Tuning an antibody against an SCP2 domain-containing protein

The target, an SCP2 domain-containing protein from Pseudomonadota: MSRPAKYVQGSPGWFDMIGALLCEAIAQEGPDPHLEWSFVERYSDGFELAPGLIQGIRLDIRSGEARYRVGVGREEAGDATVDVTSATARELNRLPQAEPGFDRMMAAALAAGSLRIEGDLTPIAAALSKTHDEIVARTV

The starting antibody Fv: VH: EVQLQESGPGLVKPGGSLSLSCAASGFLLRNFIMSWVRQTPERGLEWVAYISQTGKKKYAPSTVKGRFTVSRDNAKNTLYLQMNSLTSEDTAVYYCAAGVEYAGYPKYYWGQGTLVTVSS VL: DIQMTQSPASLSASVGDRVTITCRASENVYKKLAWYQQKPGKSPKLLVYNADSLYEGVPSRFSGSGSGTDFSLTISSLQPEDFATYYCQHLHRVPYTFGSGTKLEIK

Computed backbone of the complex, before any changes:
């Protein structure tokens, strides 16, 4: 049994891995075929991956299908938007969900504003929860 | 310590108005979807409204006639429910609730509830 | 509106029993379902979210299952503190309706 490939935190390949995992998780859940919804997560201090696109990911659910794009505009927003500093994202992605440090780091980041959540994440919440530990395992 | 605390109980005559508040402590409201839920012995738990972190509002059909308005003041860490044109059918215990779920971090909090009585 | 039908409406059981409570949605709510416990004079307490995820601090004897329209809450070995009323709620689309409740009483 081979080990899964690992990706450098915040690289284009890393975001591509995240998008693939999320789309797969959403497909397995069987989303509402009438759902039209969008999600953006970006690094508030992100550098450009391409002209006009900083570190981040956009995910769209249209007619029950999820698709994603690596890189987002600095002002780009979805129906739900997450802003996180690259340092906070790196720390959270070293921590499996069951670690007591994960809960504490998340709470501290929300209180400090280094992680901000806008909008209703319900359409993606289960997928985010089910993929977090796999993302941690594939991150360097 | 995390708490949600609704305003004290209210008594109002039919046709009257009442404003409820819900103060949050131990966490920043701005990161949470906020909701109002009410309860009676006859009808059980009934979702009333929610308001997103950015102020997007949704209401149960029973409030479609514009009688109830949910709002939030993130700077004051407080949720509000304005209730107008009240009838005896609005008598209930009203709860505020907060929720967020992100990347394996589910947090859901409920207030203690406050009794609203609409009676002549 | 999506109707949530809970059964049974009431249930008598003894400490140590395995108890299962069911909830049926009138249409597909996927896994967007929560279970709550409520004791007299108290607010609801979340037990299970996303149909089968146990909320923090909830004892492992509680479990949820199901997807689509049919959902269950199981208590594997009933304890004295578990006598309460249990509610389901879907979170698929507004209004986020609750079931009518299942009152669990000591036999």
């Amino acid at each position: 049994m081979s080990r899964p490939a690992k990706y450098v935190q915040g690289s284009p390949g890393w975001f591509d891995m995240i998008g693939a995992l999320l789309c797969e998780a959403i497909a397995q859940e069987g989303p509402d075929p009438h759902l039209e919804w969008s999600f953006v997560e970006r690094y508030s201090d992100g550098f450009e991956l391409a002209p006009g696109l900083i570190q981040g990911i956009r995910l769209d659910i249209r007619s029950g299908e999820a698709r994603y794009r690596v890189g987002v505009g600095r002002e780009e927003a979805g129906d739900a938007t997450v802003d996180v500093t690259s340092a906070t994202a790196r720390e959270l992605n070293r921590l499996p969900q069951a670690e007591p440090g994960f809960d504490r780091m998340m709470a501290a980041a929300l209180a400090a504003g280094s992680l901000r959540i806008e909008g209703d994440l319900t359409p993606i919440a289960a997928a985010l929860s089910k993929t977090h530990d796999e993302i941690v395992a594939r991150t360097v | 310590e995390v708490q949600l605390q609704e305003s004290g109980p209210g008594l109002v005559k039919p046709g009257g108005s009442l404003s409820l508040s819900c103060a949050a402590s131990g966490f920043l409201l701005r990161n949470f979807i906020m909701s109002w839920v009410r309860q009676t012995p006859e009808r059980g738990l009934e979702w009333v409204a929610y308001i997103s972190q950015t102020g997007k509002k949704k209401y149960a059909p029973s409030t479609v006639k514009g009688r109830f308005t949910v709002s939030r003041d993130n700077a004051k860490n407080t949720l509000y429910l304005q209730m107008n044109s009240l009838t005896s059918e609005d008598t209930a215990v009203y709860y505020c609730a907060a929720g967020v779920e992100y990347a394996g971090y589910p947090k859901y909090y409920w207030g203690q509830g406050t009794l609203v009585t609409v009676s002549s | 509106d999506i109707q949530m039908t809970q059964s049974p409406a009431s249930l008598s059981a003894s400490v140590g029993d395995r108890v299962t409570i069911t909830c049926r949605a009138s249409e597909n709510v996927y896994k967007k379902l929560a279970w709550y416990q409520q004791k007299p004079g108290k607010s609801p307490k979340l037990l299970v979210y996303n149909a089968d995820s146990l909320y923090e601090g909830v004892p492992s004897r509680f479990s949820g299952s199901g997807s689509g329209t049919d959902f269950s809450l199981t208590i594997s070995s009933l304890q004295p503190e578990d006598f309460a009323t249990y509610y389901c709620q879907h979170l698929h689309r507004v209004p986020y309706t609750f079931g009518s409740g299942t009152k669990l009483e000591i036999k």

The site combined a helical surface around Asp103, Met106 and Leu110, a strand from Leu115 to Glu118 with the loop after it, and another loop around Asp32. Antibody residues carry H: or L: for the heavy or light chain and are numbered sequentially along each, while target residues have no prefix. All structures and binding effects here are model predictions, and experiments might show something different.

1. The thing to know about serine in place of H:Thr54, in CDR-H2, is that it strengthened the predicted interaction. Threonine had only rested against Glu118, whereas serine hydrogen-bonded to it through both backbone and side chain. Nearby, H:Ser52 also bonded to Glu118 and H:Gln53 reached Ile117. Farther off, L:Tyr30 gained a hydrogen bond to Asp32 and H:Glu101 lost one to Ser129. The new bonds may have contributed, and this mutant became the working design.

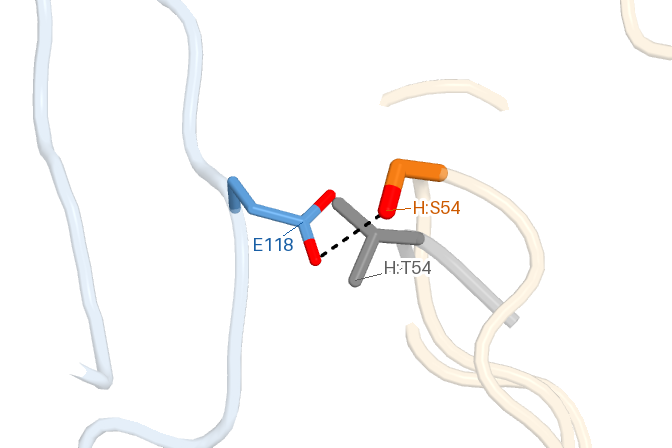
Serine in place of H:Thr54 beside Glu118, with the old side chain gray, the new one orange and target residues blue. These views use one predicted model apiece and draw its polar contacts as dashes; the discussion ignores those that don't recur across predictions.

2. With isoleucine in place of H:Val100, in CDR-H3, the antibody's modelled hold on the target stayed about the same. Valine touched Ile117, and the longer isoleucine reached Leu110 as well. Both suit these greasy neighbors, but the added contact brought no clear benefit, so valine stayed.

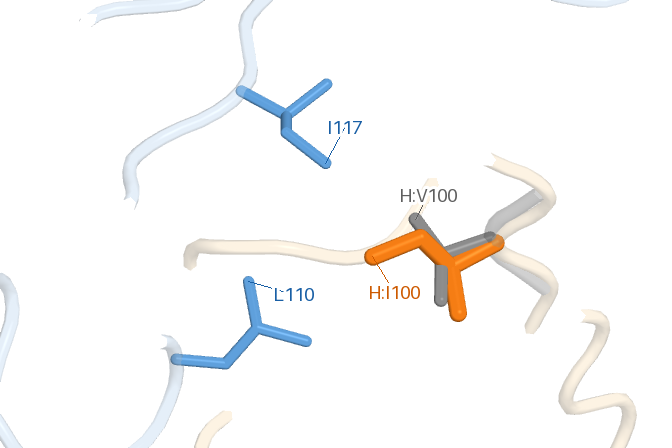
Isoleucine in place of H:Val100, with Leu110 and Ile117.

3. Phenylalanine in place of H:Leu28 together with leucine in place of H:Tyr102 made a predicted binder far inferior to the working design. The mutant had no reliable docked position. In CDR-H1, H:Leu28 had leaned on Ala111. In CDR-H3, H:Tyr102 had nestled among Val82, Met106, Leu115, Ile117, Leu121 and Leu128 while hydrogen-bonding to Glu41. Leucine would fill less of that pocket and could not make the bond, but either replacement could have been responsible. Neither was kept.

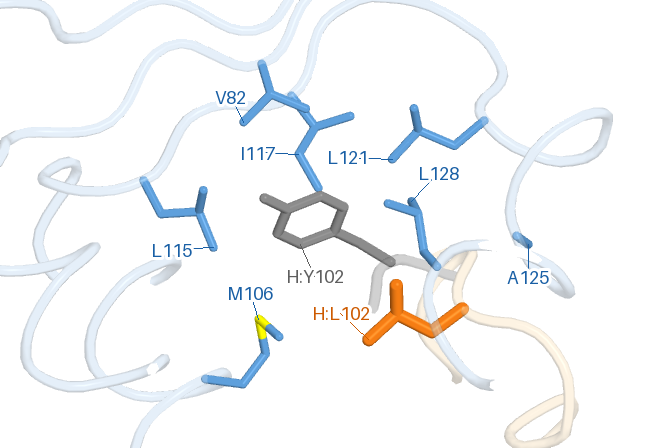
Leucine in place of H:Tyr102, with Val82, Met106, Leu115, Ile117, Leu121 and Leu128.

4. Glutamate in place of H:Ser52, in CDR-H2, improved predicted binding. The serine's hydrogen bond to Glu118 gave way to a contact with Gly119, and L:His92 settled back against Asp32, as in the starting design. These contacts do not readily explain the gain, especially with a new negative charge near Glu118 and Asp120. The glutamate joined H:Ser54 in the working design.

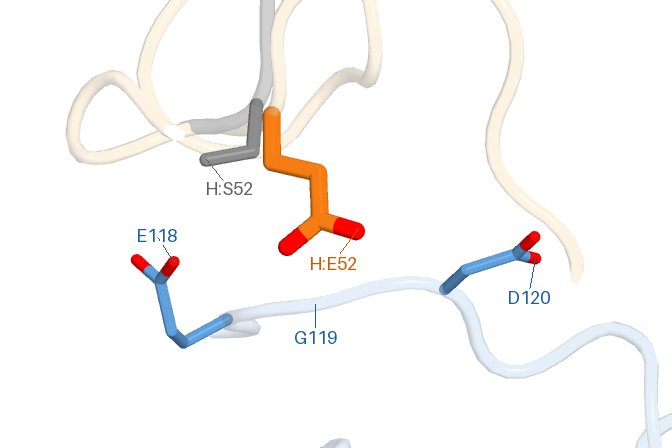
Glutamate in place of H:Ser52, with Glu118, Gly119 and Asp120.

5. Carrying isoleucine in place of H:Val100, now alongside H:Glu52, the modelled complex appeared about as stable as the working design's. Isoleucine again touched both Leu110 and Ile117, and the backbone of H:Gly104 gained a hydrogen bond to Ser129. As before, more contact did not amount to a better design, and valine remained.

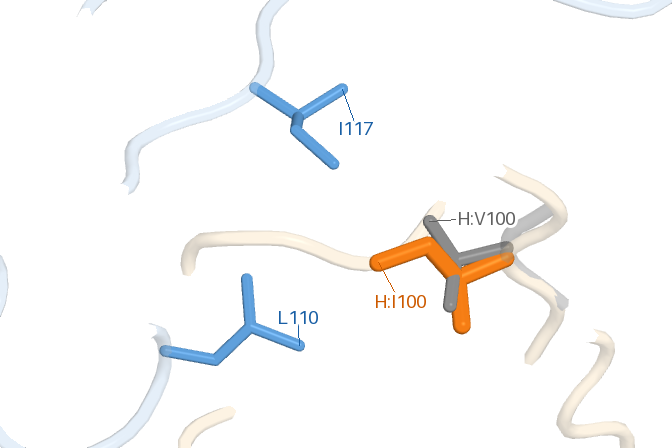
Isoleucine in place of H:Val100 in the H:Glu52 background, with Leu110 and Ile117.

6. The main point about histidine in place of H:Glu52 is that it greatly weakened the predicted interaction. Glutamate had lain against Gly119, but with histidine the antibody could not be placed with any certainty. Perhaps a rigid ring fitted poorly where a small serine and a flexible glutamate had both found room. Glutamate was retained.

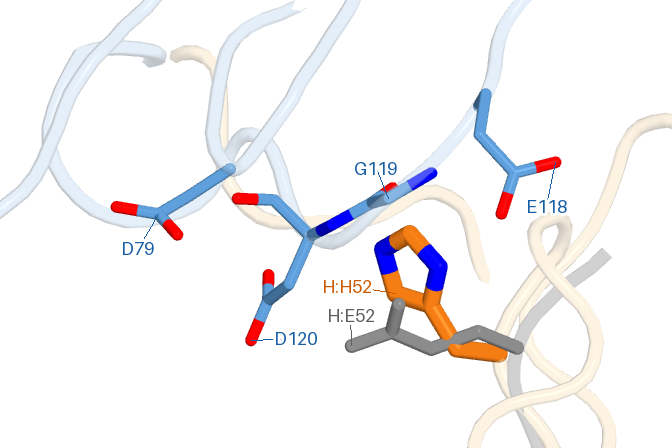
Histidine in place of H:Glu52, laid onto the earlier design's pose, with Asp79, Glu118, Gly119 and Asp120.

7. Once arginine stood in place of H:Tyr102, the predicted hold on the target loosened drastically. No dependable binding arrangement emerged. Arginine might in principle pair with Glu41, but it would also bring a charge into the largely hydrophobic pocket that the aromatic ring had filled. This single replacement showed that losing the tyrosine could be enough to undo the modelled complex, and it was dropped.

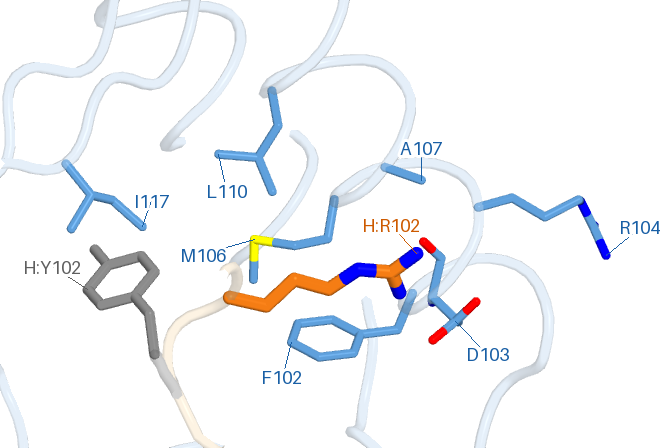
Arginine in place of H:Tyr102, laid onto the earlier design's pose, with Phe102, Asp103, Met106, Leu110 and Ile117.

8. Proline in place of H:Gly104 plus asparagine in place of L:His92 gave a presumably far poorer binder than the working design. How this mutant would sit on the target was unclear. The CDR-H3 glycine had only brushed Gln97, Phe102 and Ser129, while the CDR-L3 histidine had rested against Asp32. Proline may have distorted the loop between H:Tyr102 and H:Tyr105, though its effect could not be separated from the asparagine's. Both were discarded.

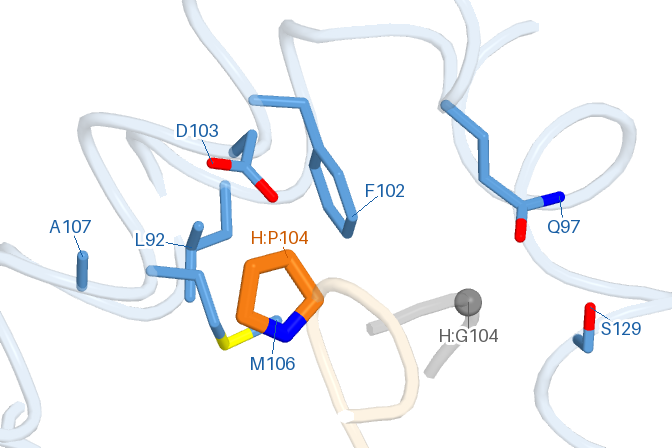
Proline in place of H:Gly104, laid onto the earlier design's pose, with Leu92, Gln97, Phe102 and Ser129.

9. Arginine in place of L:Tyr30, in CDR-L1, had little effect on predicted binding. Tyrosine had lain along Pro31, Asp32 and Pro33 and hydrogen-bonded to Asp32. Arginine gave up the prolines but kept touching Asp32, formed a salt bridge with it and bonded to the backbone of Gly30. The trade seemed roughly even, so tyrosine stayed.

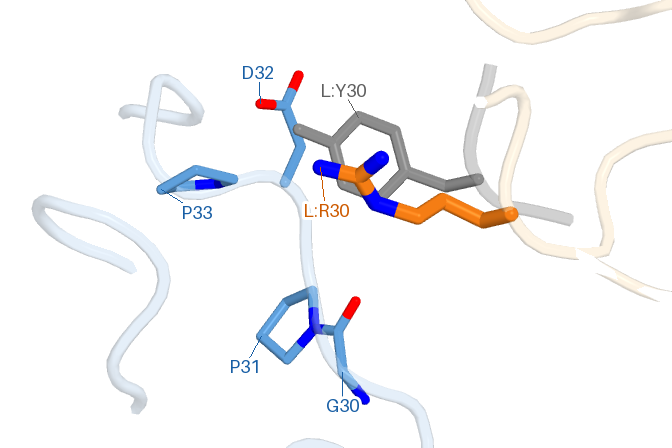
Arginine in place of L:Tyr30, with Gly30, Pro31, Asp32 and Pro33.

10. With serine in place of H:Lys107, in CDR-H3, the computed complex appeared far less stable than the working design's. Lysine had formed a salt bridge with Asp103, and the mutant lacked a convincing docked position. Short, neutral serine could not replace that pairing, and it may also have left the repulsion between Asp103 and nearby L:Glu56 unbalanced. Lysine was kept.

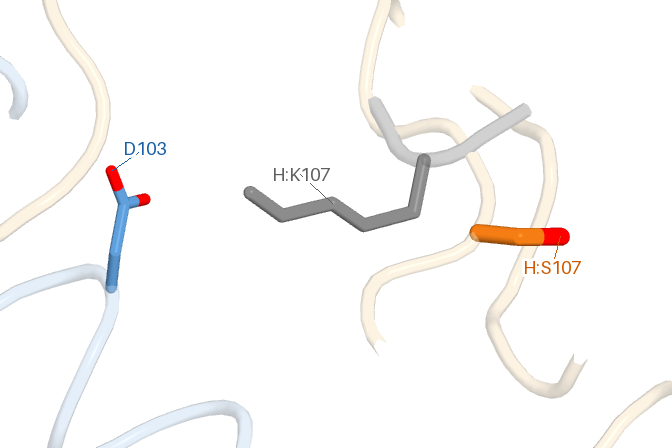
Serine in place of H:Lys107, with Asp103.

11. What mattered about lysine in place of H:Pro106 combined with leucine in place of L:Lys32 was that the pair strengthened the predicted interaction. Neither original residue had a steady target contact, nor did the new CDR-H3 lysine, and the CDR-L1 leucine merely grazed Thr122. Elsewhere, H:Tyr50 gained a hydrogen bond to Asp120. The effect may have been indirect, through loop shape, and neither replacement can be credited alone. Both entered the working design.

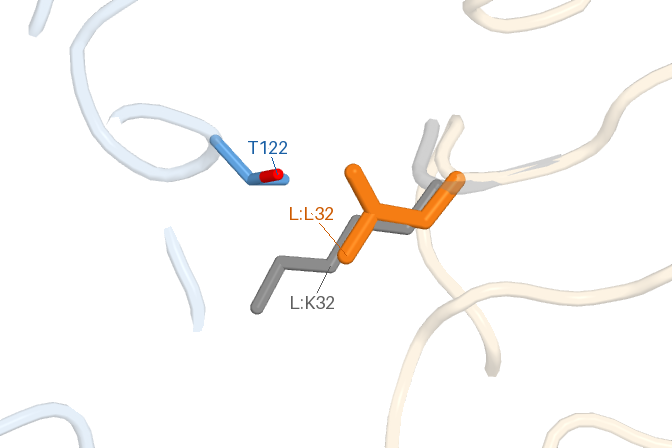
Leucine in place of L:Lys32, with Thr122.

12. When threonine returned in place of H:Ser54, the expected grip on the target held about steady. The hydrogen bonds to Glu118 reverted to simple contact, while H:Arg30 gained one to the backbone of Leu110. Serine's earlier advantage therefore seemed to depend on the surrounding residues, which had since changed. Serine stayed.

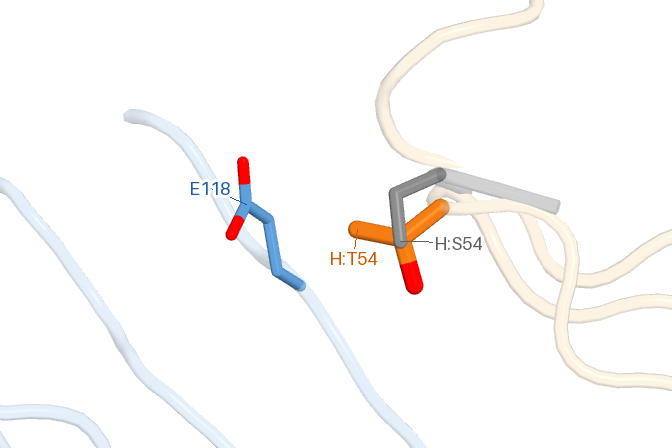
Threonine in place of H:Ser54, with Glu118.

13. In terms of predicted binding, valine in place of H:Tyr105, in CDR-H3, left the antibody inferior to the working design. Tyrosine had spread across Phe102, Asp103, Met106 and Leu110. Valine kept the first three but fell short of Leu110, suggesting that it was suitably nonpolar yet too small for this helical surface. It was not adopted.

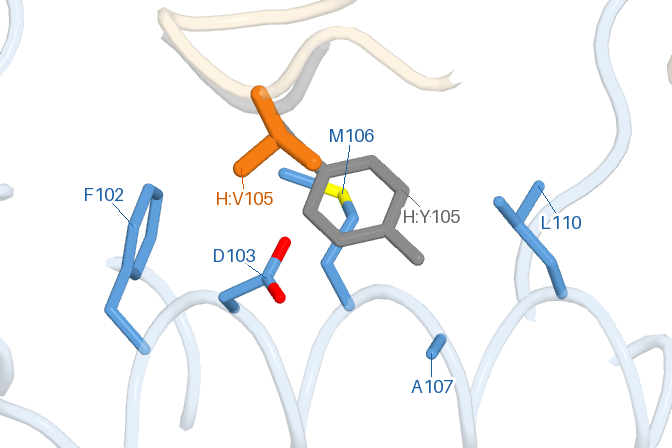
Valine in place of H:Tyr105, with Phe102, Asp103, Met106 and Leu110.

14. Aspartate in place of H:Tyr105 severely weakened predicted binding. Unlike valine, it left the antibody without a trustworthy position on the target. Besides lacking the ring's reach, it would put a negative charge against a mostly nonpolar patch and beside Asp103, which could explain the larger loss. Tyrosine remained.

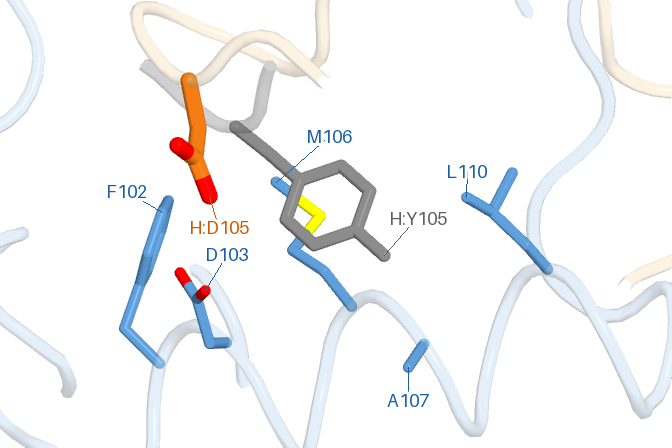
Aspartate in place of H:Tyr105, laid onto the earlier design's pose, with Phe102, Asp103, Met106 and Leu110.

The best design overall was mutant 11, carrying H:Glu52, H:Ser54, H:Lys106 and L:Leu32. It was predicted to bind far better than the starting antibody, with a confidently modelled interface.

Its sequence: VH: EVQLQESGPGLVKPGGSLSLSCAASGFLLRNFIMSWVRQTPERGLEWVAYIEQSGKKKYAPSTVKGRFTVSRDNAKNTLYLQMNSLTSEDTAVYYCAAGVEYAGYKKYYWGQGTLVTVSS VL: DIQMTQSPASLSASVGDRVTITCRASENVYKLLAWYQQKPGKSPKLLVYNADSLYEGVPSRFSGSGSGTDFSLTISSLQPEDFATYYCQHLHRVPYTFGSGTKLEIK

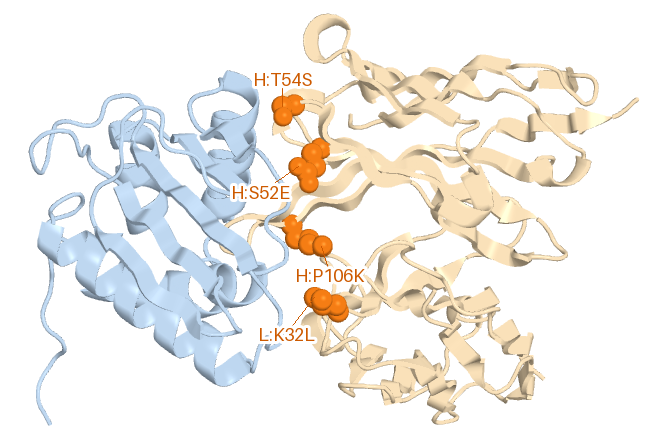
The whole final complex, with the target pale blue, the antibody pale orange and side chains that differ from the start as orange spheres.

Against this target, the predictions favor an interface carried by CDR-H3: tyrosine at H:102 to fill the hydrophobic pocket and bond to Glu41, a large ring at H:105 to span Phe102 through Leu110, and lysine at H:107 to pair with Asp103. Along Glu118 and Gly119, they favor glutamate at H:52 and a small hydroxyl side chain at H:54. Lysine at H:106 and leucine at L:32 are supported only as a pair. There is latitude for valine or isoleucine at H:100 and for tyrosine or arginine at L:30. The predictions argue against putting a charge at either CDR-H3 tyrosine position, shrinking H:105, removing the H:107 salt bridge or placing histidine at H:52. They also count against H:Phe28 with H:Leu102 and H:Pro104 with L:Asn92, though only as combinations.